# Fitting a minibinder to a bacterial STAS/SEC14 domain

How can a small helical protein grip a surface that mixes oily side chains with hydroxyls, amides and exposed backbone? Covering nonpolar groups is favorable, but burying a polar group costs it its water and calls for a replacement partner. A bacterial STAS/SEC14 domain-containing protein poses this problem.

Target sequence: MITHKLSFGEITLLQEDIAEVIVNDRVEFNLEMVAEYHEFLINKMKCLFSLLINKLNSYTYTFEAQQHLATLTDINAMAVVSYSNITELTTKSLIQVPREINWKIKIFNEREVALQWLQDQQQLRLME

Starting binder, 64 residues: GIEEVKKKAEEKGPEAAQTFEKTLENYKKTGILNVQGFDQAFSDDEKAEKLLKEIIKEIKKLNQ

In silico complex, binder last:
């Protein structure tokens, strides 16, 4: 597994088509960070890939970033690991923002359950 | 209403009050509800969870 440090946190390649994303505490994720994030994923991941969004830290988004985050068609599924009820509510609110594309996204409270779900999603994608 | 949840947020402290005002202002300007700041402003307890649900509900009413 290879961990890469970016301006907003780190991305670990768990396998060629699954990456774990951990955003640093108190970051305000902006459009420049969205661009950095998307460019990294496009250049490093095998298409289609899935994302494990591990919310170990508390961070937020600018309104523009909220609308543009994870709009890549290269993304198959996203699993969000939430460790608090507050984070679960804020994540549900984020998911409800209207977007041009539909996210295949699910919230979990245990990292290993979330990772297994993503592995299942990648297996299903290969059978299509 | 909105004034009731504003007072409850103010009672939780200055960070919560600031987060509420920023969230409300941005929603009025853009129609986008971004409550992520409450991850930091609220502790993870039952009262905070209920208040956040009320805040989301009341802010969304402003456009209906």

All structures and binding outcomes here are computed, not measured. Each mutant is built from and compared with the incumbent, the best design so far.

## 1. Gln40 to Arg

Binder Gln40, in helix 3, lies against target Arg26 and Ser58 and hydrogen-bonds to the Ser58 backbone. What does arginine do here?

The mutant ranks about the same and is set aside. Arg40 still touches target Arg26, now with like charges close together, and loses Ser58. A new contact between binder Asp39 and target Thr87 may compensate.

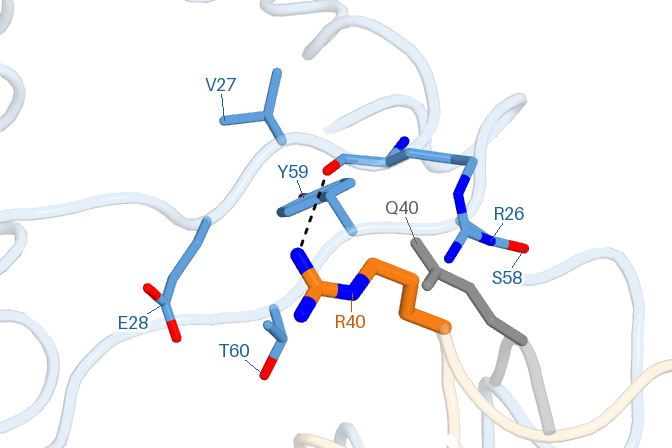
Gln40 to Arg near target Arg26 and Ser58, with the old side chain gray, the new one orange and target residues blue. Throughout, dashed lines are the polar contacts of just the one model drawn; the text follows the consensus of the predictions, so the two can differ.

## 2. Asn34 to Ser, Asp44 to Ile, Lys53 to Leu

Binder Asn34 hydrogen-bonds to target Gln66 and the Tyr61 backbone and touches Phe63. Binder Asp44, also in a loop, meets target Ser84 and bonds to the Asn85 backbone, while binder Lys53 rests on target Leu89. How do these substitutions fare?

Predicted binding is weaker. Ser34 keeps only the Gln66 bond, Ile44 only the Ser84 contact, and Leu53 stays on Leu89. Lost backbone bonds may be the cost, though no substitution is isolated.

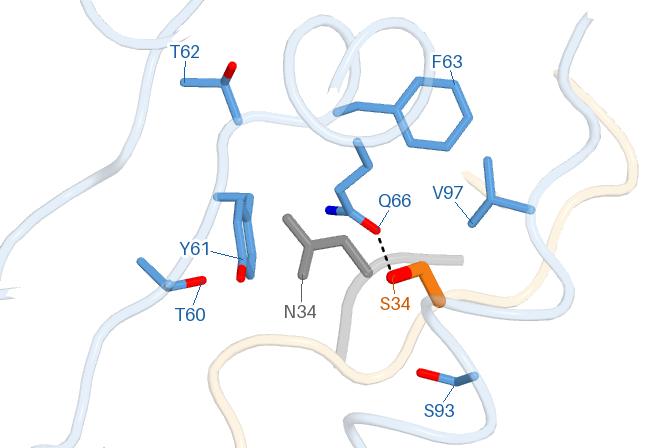
Asn34 to Ser near target Tyr61, Phe63 and Gln66.

## 3. Val35 to Lys, Asp39 to Tyr, Lys53 to Leu

Binder Val35 and Asp39 both touch target Thr90, the aspartate also through a hydrogen bond, and binder Lys53 meets target Leu89. What follows from replacing all three?

The mutant ranks far worse, with no reliable binding arrangement. Two larger side chains may crowd target Thr90.

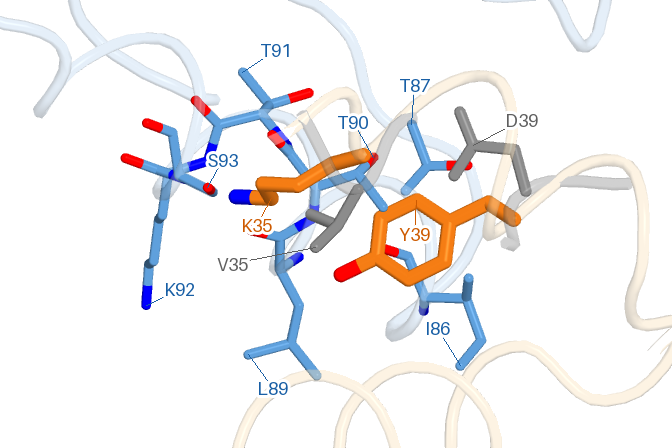
Asp39 to Tyr and Val35 to Lys, overlaid on the incumbent's pose near target Thr87 and Thr90.

## 4. Leu52 to Phe

Binder Leu52, in helix 4, nestles against target Ile86 and Leu89. How does an aromatic ring compare?

It is expected to reduce affinity. Phe52 touches target Leu89 and Thr90 but leaves Ile86, and binder Asp39 switches its hydrogen bond from target Thr90 to Thr87. The rigid ring probably fits less neatly than leucine.

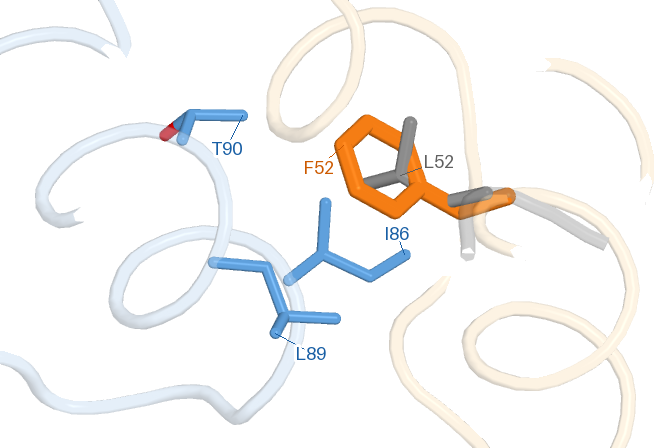
Leu52 to Phe beside target Ile86, Leu89 and Thr90.

## 5. Gln40 to Arg, Asp44 to Lys, Glu49 to Tyr

Binder Gln40 meets target Arg26 and Ser58, binder Asp44 meets target Ser84 and Asn85, and binder Glu49 hydrogen-bonds to that same Asn85. What does this combination do?

Predicted binding is much stronger, and the mutant becomes the incumbent. Tyr49 spreads over target Asn85, Ile86 and Leu89, plausibly shielding nonpolar surface better than glutamate. Despite the like charge, Arg40 bonds to the target's Arg26 backbone and lies along Ser58, Tyr59 and Thr60. Lys44 has no lasting contact. Arg40 alone changed little, so the gain apparently needs at least one of its companions.

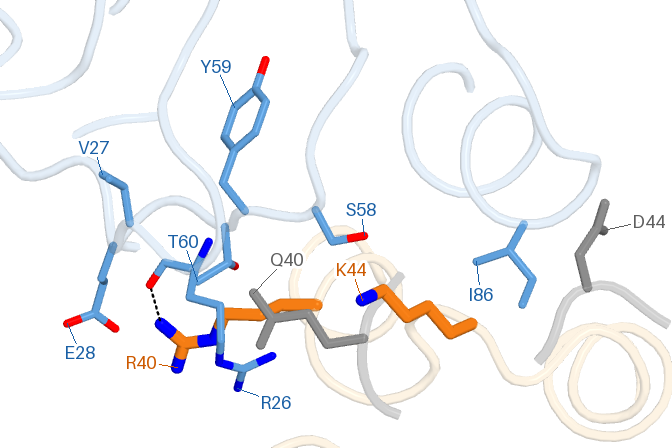
Gln40 to Arg and Asp44 to Lys, with target Arg26, Ser58, Tyr59, Thr60 and Ile86.

## 6. Thr23 to Ser, Asp39 to His, Tyr49 to Leu

Binder Thr23 grazes target Phe63, binder Asp39 hydrogen-bonds to target Thr87, and binder Tyr49 covers target Asn85, Ile86 and Leu89. How does the design respond?

It ranks far worse and cannot be placed with confidence. Losing the carboxylate or the tyrosine's broad face could each be responsible.

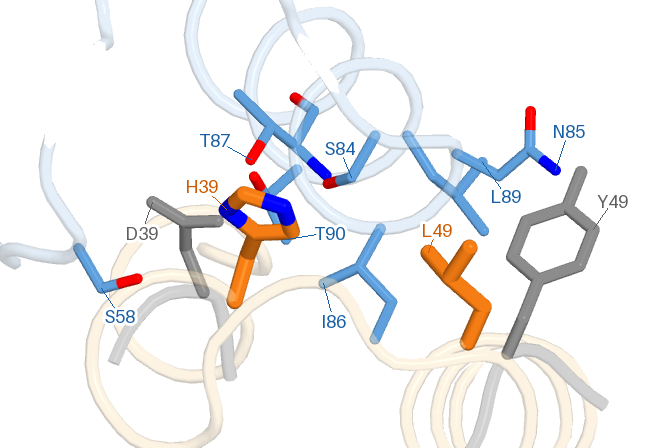
Asp39 to His and Tyr49 to Leu, overlaid on the incumbent's pose near target Ile86, Thr87 and Leu89.

## 7. Asn34 to Thr

In the incumbent, binder Asn34 hydrogen-bonds to target Gln66 and touches Val97. What does threonine change?

The substitution is expected to enhance affinity and is carried forward. Thr34 sits against target Phe63 and Gln66. Binder Thr30 and Ile32 also gain Phe63, and binder Gly37 bonds through its backbone to target Thr60. Threonine's branched shape may steady the loop while offering a methyl group to the ring.

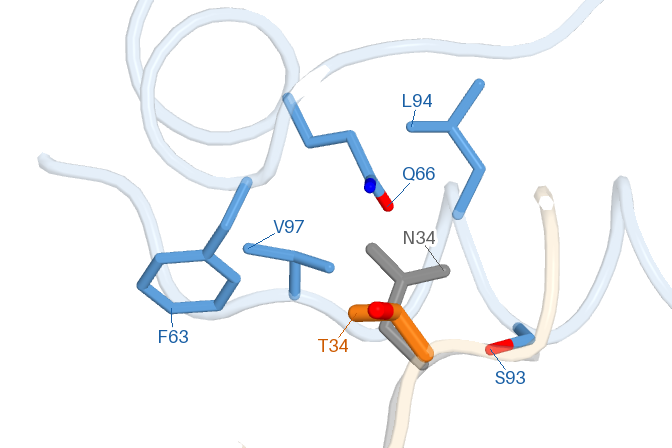
Asn34 to Thr among target Phe63, Gln66 and Val97.

## 8. Val35 to Glu

Binder Val35 rests on target Thr90, and its backbone hydrogen-bonds to target Ser93. What is the effect of glutamate?

Predicted binding is far weaker, and the modelled placement becomes uncertain. The likely cost is burying a long, charged side chain where a compact nonpolar one fits, which may also apply to the earlier lysine.

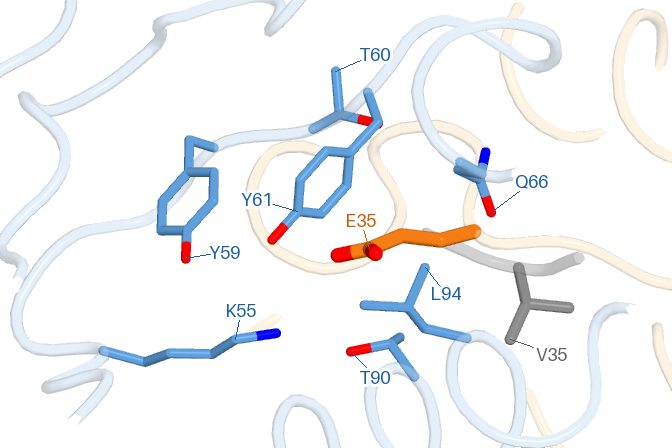
Val35 to Glu, overlaid on the incumbent's pose near target Lys55, Thr90 and Leu94.

## 9. Phe38 to Gln, Asp39 to Leu, Arg40 to Ala

In binder helix 3, Phe38 brushes target Ile86, Asp39 hydrogen-bonds to target Thr87 and Thr90, and Arg40 lines the target loops at Arg26 and Ser58 to Thr60. How does the rewritten stretch perform?

It ranks far worse, without a dependable pose. Leucine cannot accept the threonines' hydrogen bonds and alanine lacks arginine's reach, so several losses may add up.

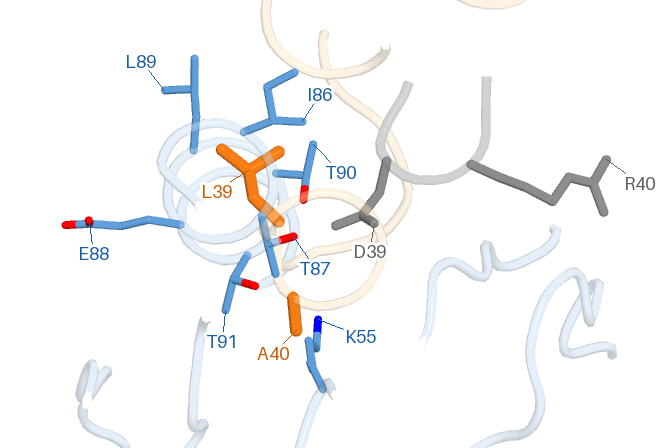
Asp39 to Leu and Arg40 to Ala, overlaid on the incumbent's pose near target Thr87 and Thr90.

## 10. Gln36 to Glu, Gly37 to Asp, Lys44 to Asn

Binder Gln36 touches target Tyr61, and the binder's Gly37 backbone bonds to target Thr60. Binder Lys44 now bonds to target Ser58 and touches Ser84 and Ile86. What comes of these exchanges?

They are expected to reduce affinity sharply, and no trustworthy complex emerges. Adjacent carboxylates may be hard to bury against backbone carbonyls, though shortening Lys44 could also matter.

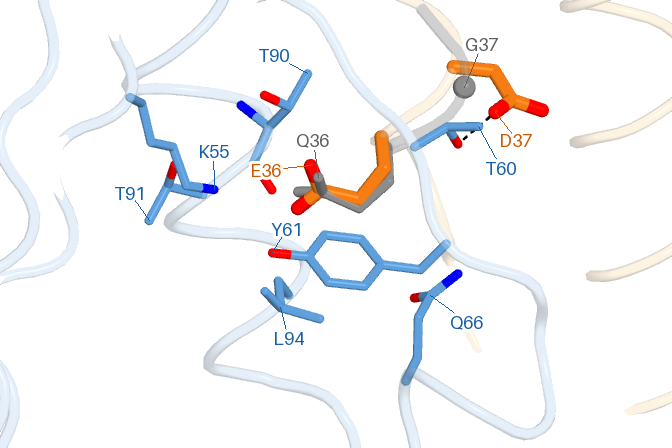
Gln36 to Glu and Gly37 to Asp near target Thr60 and Tyr61.

## 11. Thr30 to Pro, Ile32 to Gln, Leu52 to Asp

Binder Thr30 and Ile32 touch target Phe63, with Ile32 also reaching Pro98, while binder Leu52 meets target Leu89. Where does this mutant stand?

It ranks far worse, and its position is unresolved. Polar groups replace hydrophobic ones at separate patches, and proline may disturb helix 2. Any of these could contribute.

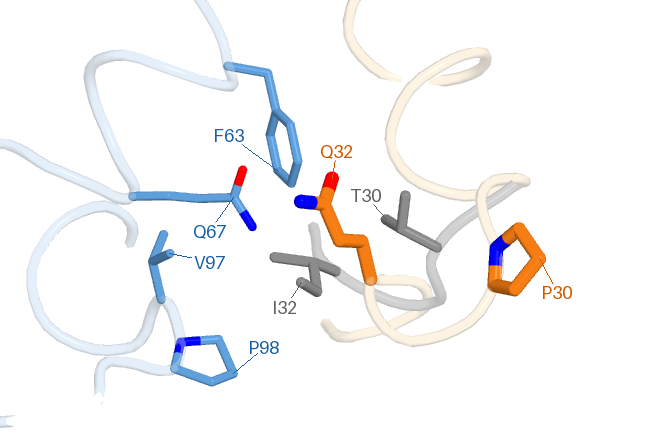
Ile32 to Gln and Thr30 to Pro, overlaid on the incumbent's pose near target Phe63 and Pro98.

## 12. Asp39 to Tyr

Binder Asp39 hydrogen-bonds to target Thr87 and Thr90. What does tyrosine do on its own?

Predicted binding is much weaker. Tyr39 reaches the backbone of target Lys55 and Asn57 and touches Ser58 and Tyr59, but no longer bonds to either threonine. Wider contact apparently cannot replace a small carboxylate matched to hydroxyls, consistent with the histidine and leucine mutants.

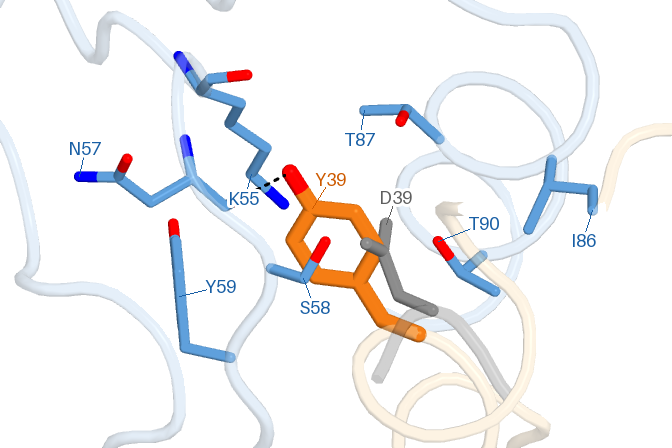
Asp39 to Tyr among target Lys55, Asn57, Thr87 and Thr90.

## 13. Asp45 to Gln

Binder Asp45, in the loop before helix 4, only skims target Ile86. Does its identity matter?

The mutant ranks worse. Gln45 remains just as peripheral, while binder Thr30 and Ile32 lose target Phe63. The local contacts do not explain the result.

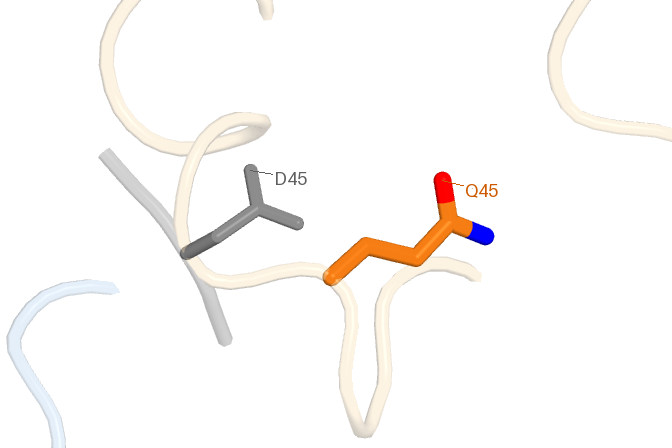
Asp45 to Gln, with the old binder overlaid on the new pose and no target residue close enough to draw.

## 14. Asn26 to Asp, Arg40 to Gln, Ala48 to Arg

Binder Asn26 touches target Phe63, binder Arg40 engages target Arg26 and Ser58 to Thr60, and binder Ala48 sits at the edge of target Ile86. What is their joint effect?

A large reduction in affinity is expected. Asp26 keeps Phe63 and Arg48 stays marginal, but Gln40 retains only a contact with target Arg26, without the backbone bonds. That retreat is a plausible cause, though the two new charges may share the blame.

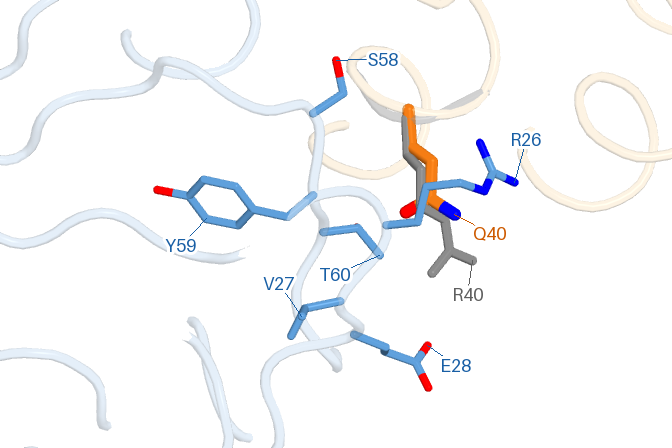
Arg40 to Gln near target Arg26, Ser58, Tyr59 and Thr60.

## 15. Gly37 to Pro

Binder Gly37, near the start of helix 3, makes a backbone hydrogen bond to target Thr60. How does proline, which has no amide hydrogen, fare?

The mutant ranks better and becomes the incumbent. Pro37 makes only glancing contact, but binder Gln36 now bonds to target Thr60 and the Tyr61 backbone, and binder Thr34 gains target Val97. Proline is often comfortable in a helix's first turn and may hold its neighbors in position.

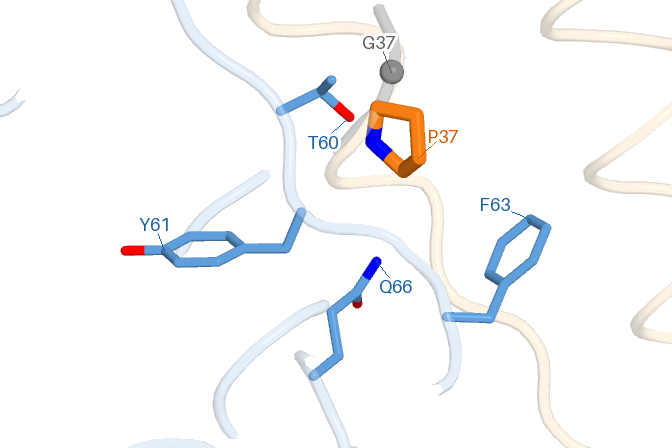
Gly37 to Pro beside target Thr60, Tyr61, Phe63 and Gln66.

## 16. Asn26 to Gln

Binder Asn26, in helix 2, leans on target Phe63. What difference does a longer amide make?

Predicted binding is essentially unchanged, and the incumbent stays. Gln26 also touches Phe63, suggesting that either length fits.

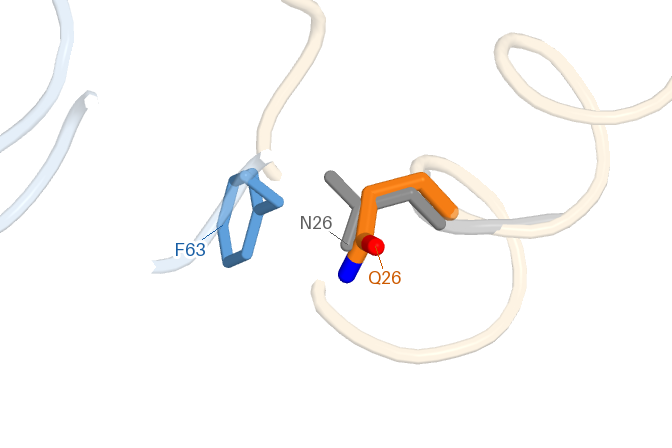
Asn26 to Gln beside target Phe63.

## What this target wants

The best design is the mutant from trial 15, combining Asn34 to Thr, Gly37 to Pro, Gln40 to Arg, Asp44 to Lys and Glu49 to Tyr. It ranks far better than the start, with a confidently predicted interface.

Final sequence: GIEEVKKKAEEKGPEAAQTFEKTLENYKKTGILTVQPFDRAFSKDEKAYKLLKEIIKEIKKLNQ

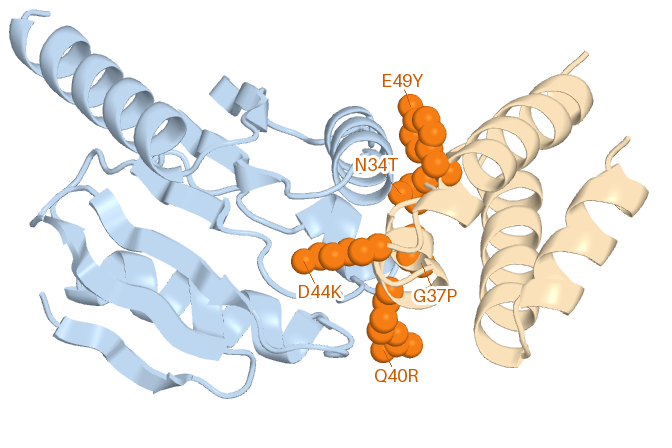
The final complex, with the target pale blue, the binder pale orange and side chains that differ from the start as orange spheres.

The predictions favor a compact binder segment from 34 to 39: threonine at 34 against target Phe63 and Gln66, valine at 35 on target Thr90, proline at 37, and aspartate at 39 beside target Thr87 and Thr90. Binder Gln36 supplies hydrogen bonds along target Tyr59 to Tyr61.

They also favor leucine over phenylalanine at binder position 52, facing target Leu89. Binder Tyr49 over target Ile86 and Leu89, Arg40 along the target loops, and Lys44 are supported as a group, with their individual shares unknown.

The modelled results argue against charge at binder position 35, bulk at 39, and replacing Asp45 with glutamine. Less certainly, they discourage acids at 36 and 37 and polar residues at 32 and 52. Matching shape and hydrogen-bond partners appears to count for more than simply touching more of the target.